# Substitutions in a minibinder against a HipA N-terminal subdomain 1 protein

The target was a HipA N-terminal subdomain 1 domain-containing protein from Bacillota.

Target sequence: MRIWAKAIKGGKIRKQFVYEKEGKVVYSQFFTYLSEICATLDVPTPVLLKTHIFNFAKFNHVNFLPRDFVESFPYDKLVLENIF

Starting binder sequence: HSPRERRLRREARVLLLRLVRKYGVSSRRAAQEMLDWLQEQIPAIADVTSEFYDFYESFASFAEKNAGRMDEGEIADAFVDFLIDFIKLVL

Co-folded model of the target and the binder:
């Protein structure tokens, strides 16, 4: 499994990371993946909604917007893409 | 599927194809018109409009990535299945 994480500002990638783990995505662990990704990028971990998990599972893509963060998030969005 | 769900599937498919042809799949106007139609069918969708726009944006990204491998009809079929699953998730 590989997840490409990107913090975007002004249409440009400001931070990025490819998260790798053996096997397929285990969706019961999705918050763990998100937390580890955000720690690596040195950004806050957003609130994870069931619609975020749905979008990643169905589309291999999900956005987290500033409204999804309790702490200040100084980017336009955090994007996770499933690149297998 | 119930008669209501079958009608919803048919109408959503037709509407998506029309909107994609008219505006492009990534158009905010296409998303807005789909949402307007959906709210007419299921008024409770008014409570999850932000979630719908997030869903549609992610679908649009999927459609763009698969445009070389899926024709317009296949993309519309996928949208309908995803839309029904989305409705069941949020309601």
């Amino acid at each position: 499994m590989r997840i490409w994480a990107k913090a975007i500002k002004g249409g440009k990638i400001r931070k990025q990371f490819v998260y790798e783990k053996e096997g397929k995505v285990v969706y019961s662990q999705f918050f763990t993946y998100l937390s580890e990704i955000c720690a690596t990028l040195d950004v806050p971990t957003p609130v994870l909604l069931k619609t975020h998990i749905f979008n990643f599972a169905k589309f291999n893509h999900v956005n987290f917007l500033p409204r999804d963060f309790v702490e200040s998030f100084p980017y336009d969005k955090l994007v996770l893409e499933n690149i297998f | 599927h119930s008669p209501r769900e079958r009608r919803l599937r048919r109408e959503a498919r037709v509407l998506l194809l029309r909107l994609v042809r008219k505006y492009g799949v990534s158009s905010r106007r296409a998303a807005q018109e789909m949402l307007d139609w959906l709210q007419e069918q299921i008024p409770a969708i008014a409570d999850v409009t932000s979630e719908f726009y997030d869903f549609y944006e992610s679908f649009a990204s999927f459609a763009e990535k698969n445009a070389g491998r899926m024709d317009e009809g296949e993309i519309a079929d996928a949208f309908v299945d995803f839309l029904i699953d989305f409705i069941k998730l949020v309601l």

All structures and binding changes described here were predicted by computation, and none was measured.

(1) The first variant changed binder valine 90 to phenylalanine, at a helix 4 position that only grazed target Thr51. The substitution was predicted to be strongly deleterious, and the starting design remained the running best. No reliable bound arrangement emerged, possibly because this edge of the interface lacked room for an aromatic ring.

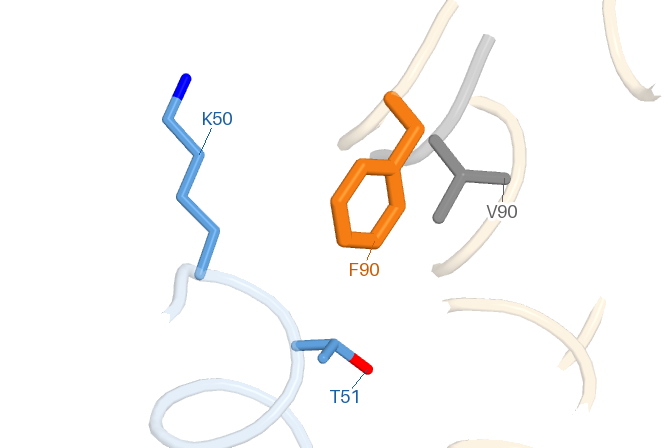
Valine 90 to phenylalanine near target Lys50 and Thr51, with the old side chain in gray, the new one in orange and target residues in blue. Here and below, any dashes link polar atoms that lie close in one sampled model; the text goes by what most predictions agree on, which may be fewer bonds.

(2) In binder helix 3, serine 58 was changed to tryptophan. The serine lay against target Asn55 and Phe59 and hydrogen-bonded to both the backbone and side chain of target His61. A strongly deleterious effect was predicted, and the variant was dropped. The complex could not be modelled with confidence; tryptophan probably neither fitted this close space nor replaced the hydroxyl's bonds.

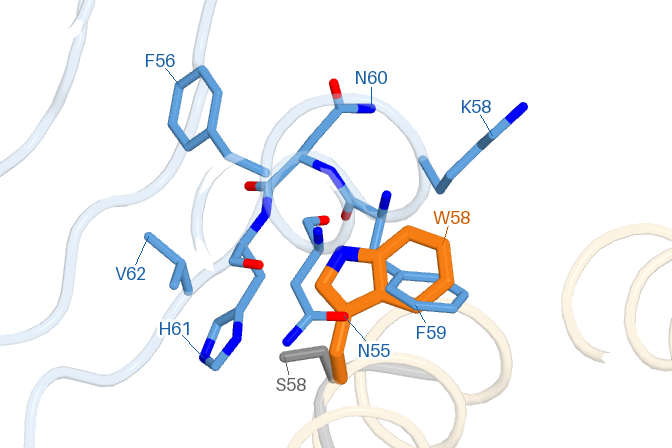
Serine 58 to tryptophan, superimposed on the earlier design's pose, with target residues including Asn55, Phe59 and His61.

(3) Leucine 89 to tyrosine altered a binder helix 4 residue that contacted target Lys50, Thr51 and Phe54 and hydrogen-bonded to that lysine through its backbone. This was predicted to be strongly deleterious and was not kept. The binder's placement became uncertain, perhaps because a long, flat ring matched the target helix less well than a branched aliphatic group.

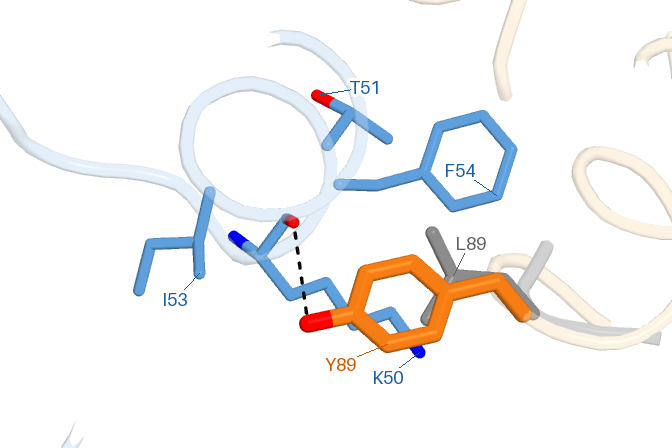
Leucine 89 to tyrosine, with target Lys50, Thr51, Ile53 and Phe54.

(4) Binder glutamate 51, which rested against target Thr51 from helix 3, was changed to histidine. The change was predicted to be deleterious, leaving the running best unaltered. Without a dependable model of the complex, it was unclear whether the lost charge or the stiffer side chain was responsible.

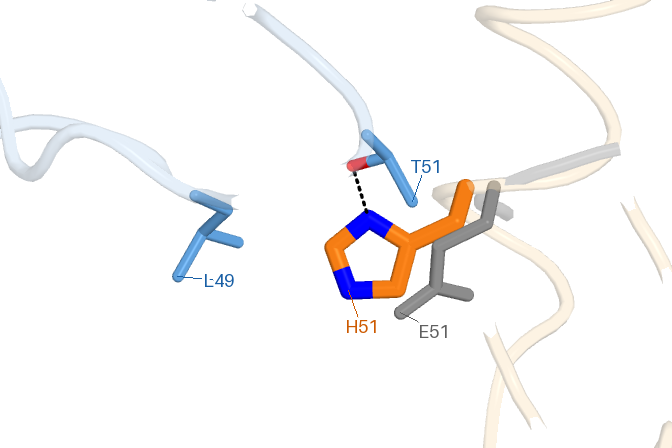
Glutamate 51 to histidine, beside target Leu49 and Thr51.

(5) Phenylalanine 55 to tryptophan enlarged a ring in binder helix 3 that met target Phe54 and Phe59. The prediction was deleterious, and phenylalanine was retained. No bound position was well defined, and the larger indole may have been hard to accommodate beside the two target rings.

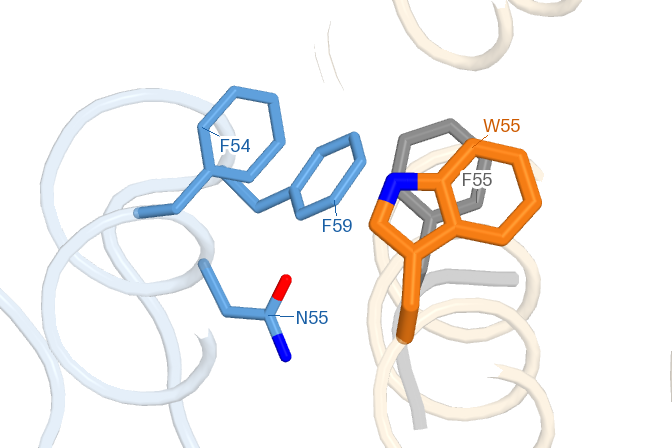
Phenylalanine 55 to tryptophan, with target Phe54, Asn55 and Phe59.

(6) Serine 58 to aspartate replaced the binder hydroxyl that bonded to target His61, next to target Asn55 and Phe59. It was predicted to be deleterious and was set aside. The new contacts could not be established. Aspartate is costly to bury and, when charged, cannot donate a side-chain hydrogen bond, so both substitutions here suggested a need for a small, neutral donor.

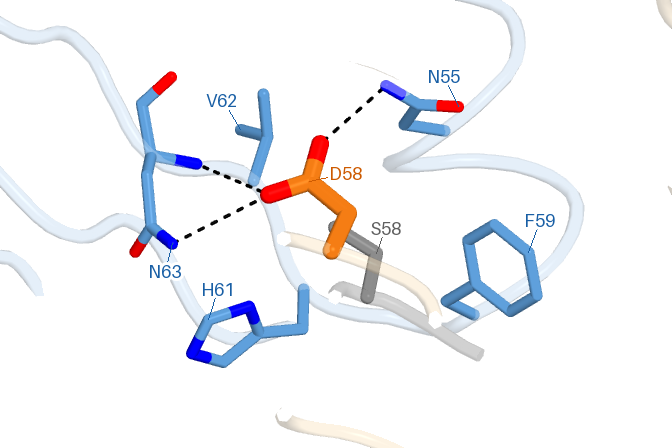
Serine 58 to aspartate, among target Asn55, Phe59, His61, Val62 and Asn63.

(7) Binder phenylalanine 55 was changed to threonine, removing the ring that touched target Phe54 and Phe59. This variant was predicted to be neutral and did not replace the running best. Threonine still touched target Phe54 and gained packing and a hydrogen bond with target Asn55, but did not reach target Phe59. Elsewhere, binder Ser58 gained packing against target His61, while binder Phe82 lost contact with target Lys58. The gains and losses may have roughly cancelled.

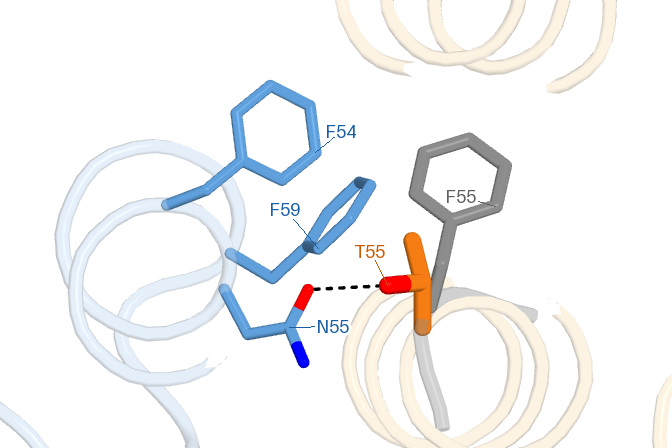
Phenylalanine 55 to threonine, with target Phe54, Asn55 and Phe59.

(8) Phenylalanine 62 to arginine introduced a charge where binder helix 3 leaned on target Phe59. The predicted effect was strongly deleterious, and the substitution was discarded. The binder had no trustworthy placement, plausibly because an aromatic contact had been exchanged for a positive charge near target Lys58.

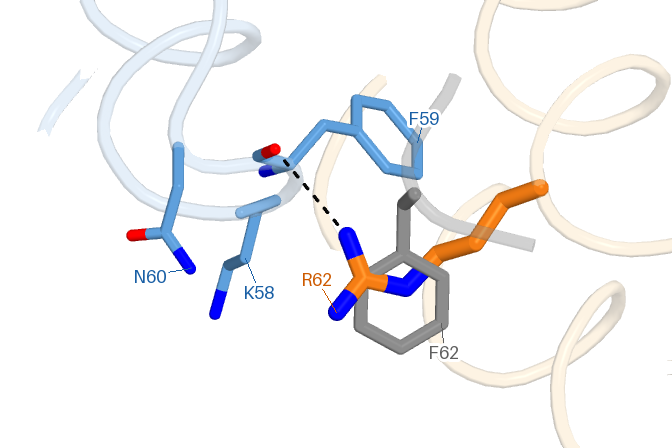
Phenylalanine 62 to arginine, near target Lys58, Phe59 and Asn60.

(9) Binder serine 61, lying against target His61 in the helix 3 contact surface, was changed to alanine. This was predicted to be strongly beneficial, and the variant became the running best. Alanine kept the histidine contact, while the salt bridge from binder Lys65 to target Glu81 disappeared. These contacts did not explain the gain. Alanine may have helped by stabilizing the helix or by sparing the cost of burying a hydroxyl.

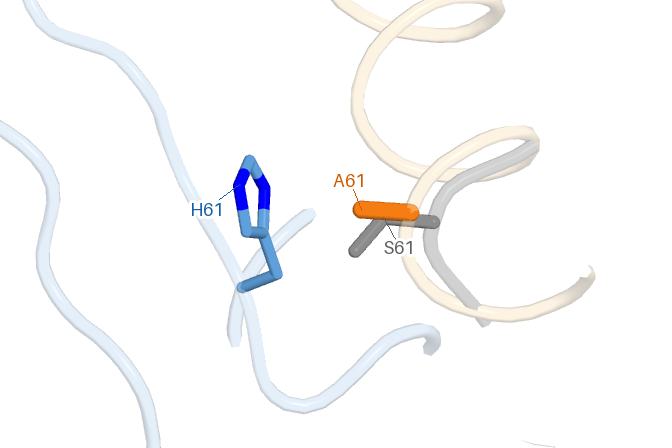
Serine 61 to alanine, beside target His61.

(10) With Ala61 carried forward, binder aspartate 85 was changed to tryptophan. From helix 4, the aspartate touched target Phe54 and formed a salt bridge with target Lys58. Its replacement was predicted to be strongly deleterious and was not adopted. No convincing complex was obtained, probably reflecting the lost charge pair, the added bulk or both.

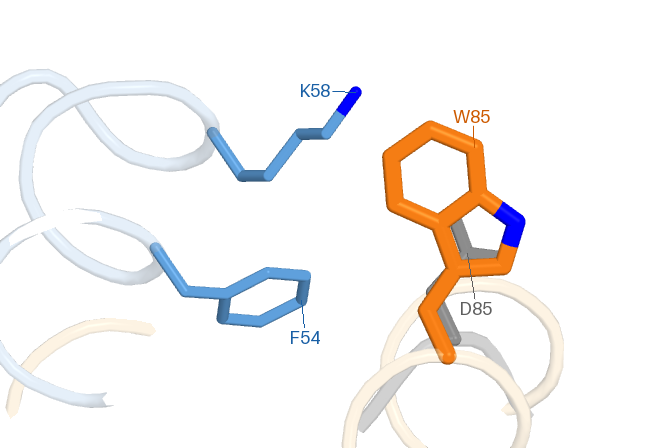
Aspartate 85 to tryptophan, with target Phe54 and Lys58.

(11) Serine 50 to histidine lengthened a binder helix 3 residue that scarcely reached target Arg67. The substitution was predicted to be beneficial and joined Ala61 in the running best. Histidine settled against the arginine, which was also the salt-bridge partner of binder Asp54. Its ring probably extended the interface over a surface that serine was too short to cover.

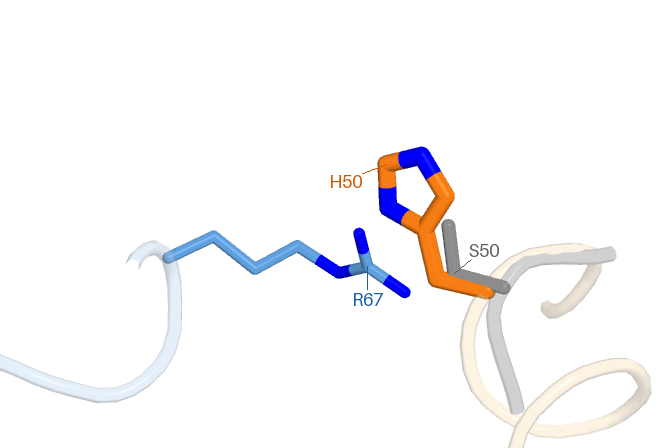
Serine 50 to histidine, beside target Arg67.

(12) Phenylalanine 55 to glutamine put an amide in place of the binder ring contacting target Phe54 and Phe59. Relative to the running best, it was predicted to be strongly deleterious and was rejected. The bound geometry was unresolved. A flexible polar chain may have given up the aromatic packing without achieving the compact fit of threonine.

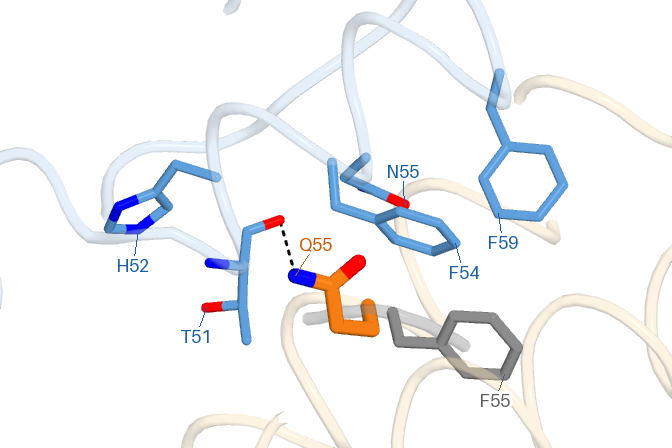
Phenylalanine 55 to glutamine, with target Thr51, His52, Phe54, Asn55 and Phe59.

(13) Binder leucine 89, nestled against target Lys50, Thr51 and Phe54, was changed to tryptophan. A strongly deleterious result was predicted, so leucine stayed. The binder could not be positioned reliably. As with tyrosine, a large rigid ring seemed a poor match for the surface that leucine occupied.

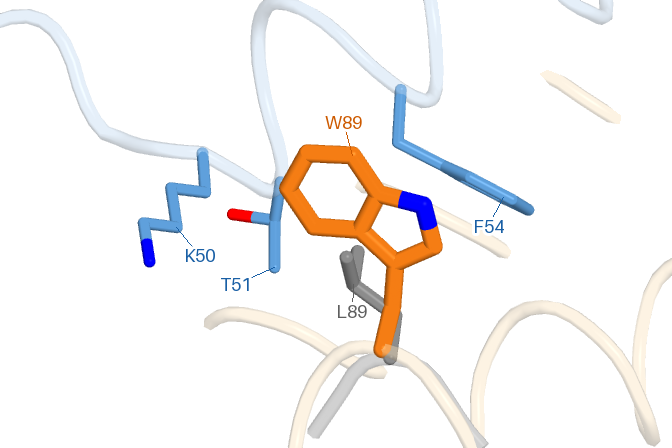
Leucine 89 to tryptophan, with target Lys50, Thr51 and Phe54.

(14) Phenylalanine 86 to proline changed a binder helix 4 residue in contact with target Phe54. The variant was predicted to be strongly deleterious and went no further. It yielded no credible bound structure. Proline removed the aromatic contact and, lacking a backbone amide hydrogen, may also have distorted the helix bearing binder Asp85 and Leu89.

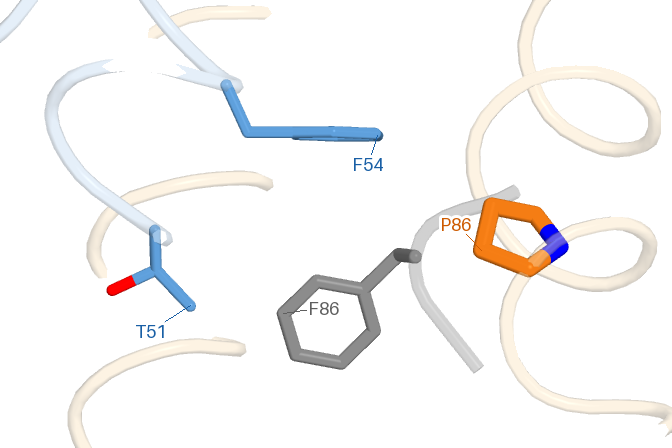
Phenylalanine 86 to proline, overlaid on the earlier design's pose, with target Thr51 and Phe54.

(15) Binder phenylalanine 55 was changed to arginine at its contact with target Phe54 and Phe59. This was predicted to be strongly deleterious, and the running best stood. Although the resulting contacts were uncertain, a long, charged side chain was likely to be unfavorable against two nonpolar rings.

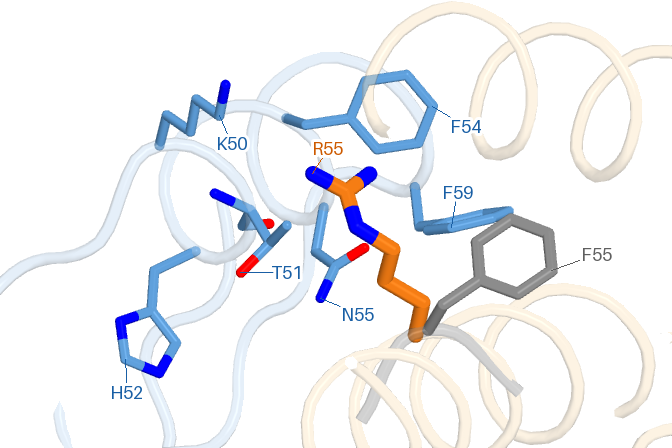
Phenylalanine 55 to arginine, placed on the earlier design's pose, with target residues including Phe54, Asn55 and Phe59.

(16) Phenylalanine 82 to glycine removed a binder helix 4 side chain that lay against target Lys58 and Phe59. The substitution was predicted to be strongly beneficial and entered the running best alongside His50 and Ala61. Glycine made only marginal contact with target Phe54, Lys58 and Phe59, so no substantial new interaction accounted for the gain. The ring may have crowded the interface enough for its removal to outweigh glycine's usual cost in a helix.

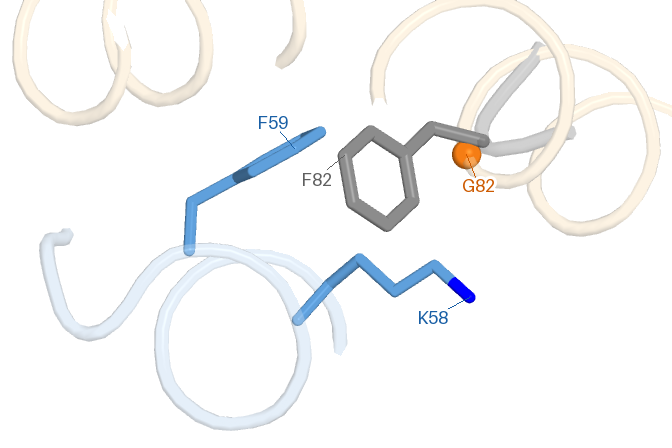
Phenylalanine 82 to glycine, near target Lys58 and Phe59.

(17) Phenylalanine 55 to glutamine was repeated in the binder carrying Gly82, where the ring still met target Phe54 and Phe59. It was again predicted to be strongly deleterious and was not retained. Glutamine hydrogen-bonded to target Asn55 and touched both that residue and target Phe59. However, its contact with target Phe54 was gone, as was the backbone hydrogen bond from binder Leu89 to target Lys50. Since the tolerated threonine had kept the contact with target Phe54, that packing may have mattered more than the added hydrogen bond.

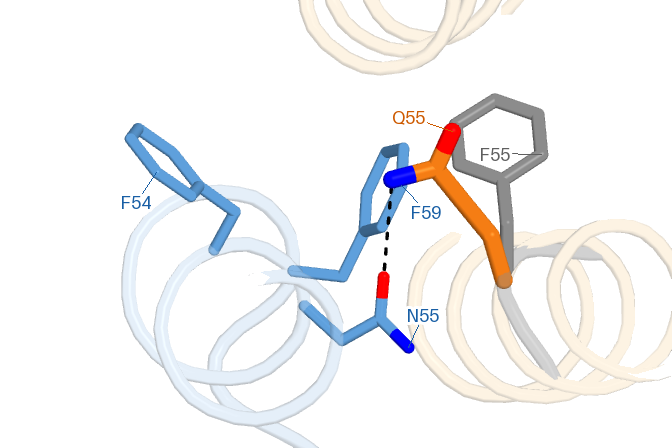
Phenylalanine 55 to glutamine, with target Phe54, Asn55 and Phe59.

(18) Leucine 89 to tyrosine was also repeated in the Gly82 binder, where leucine contacted target Lys50, Thr51 and Phe54. The predicted effect was deleterious, and the running best was unchanged. Tyrosine preserved the backbone hydrogen bond to target Lys50 and the packing against target Lys50 and Phe54, but lost target Thr51. This again suggested that leucine's branched shape fitted better than a ring.

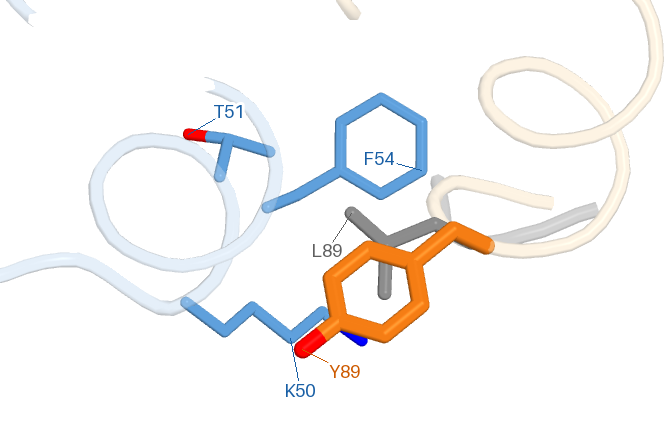
Leucine 89 to tyrosine, beside target Lys50, Thr51 and Phe54.

The best design overall was variant 16, which combined serine 50 to histidine, serine 61 to alanine and phenylalanine 82 to glycine. Together these were predicted to be strongly beneficial relative to the start, and the interface was modelled with confidence.

Final binder sequence: HSPRERRLRREARVLLLRLVRKYGVSSRRAAQEMLDWLQEQIPAIADVTHEFYDFYESFAAFAEKNAGRMDEGEIADAFVDGLIDFIKLVL

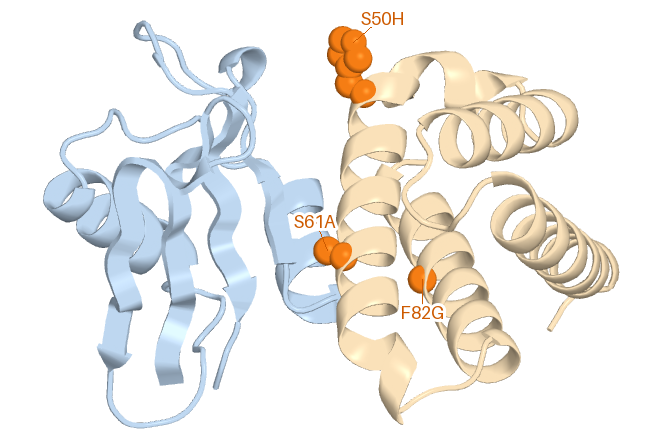
The final complex, with the target in pale blue, the binder in pale orange and the side chains that differ from the start as orange spheres.

Overall, the predictions favored a binder whose helices 3 and 4 covered target Phe54 and Phe59 with closely fitted nonpolar side chains. Binder Phe55 spanned both rings, binder Phe59 and Phe62 met target Phe59, and binder Phe86 and Leu89 met target Phe54. Threonine was the only tolerated replacement tried at binder position 55, and leucine was preferred to either aromatic residue tried at position 89.

Around this core, the favored binder kept a small hydroxyl at position 58 for hydrogen bonding to target His61, and an aspartate at 85 opposite target Lys58. Glutamate was preferred to histidine at binder position 51, beside target Thr51. Binder Asp54 paired with target Arg67, though close to the like charge of target Asp68, and binder Glu57 hydrogen-bonded to target Asn63. Neither of these binder residues nor binder Phe59 was varied, so their importance remained untested.

The predicted gains came from a histidine at binder position 50 that reached target Arg67, an alanine at 61 against target His61, and the removal of bulk at 82. The predictions argued against larger aromatic residues at binder positions 55, 58, 85, 89 and 90, new charges at 55, 58 and 62, glutamine at 55, and proline at 86.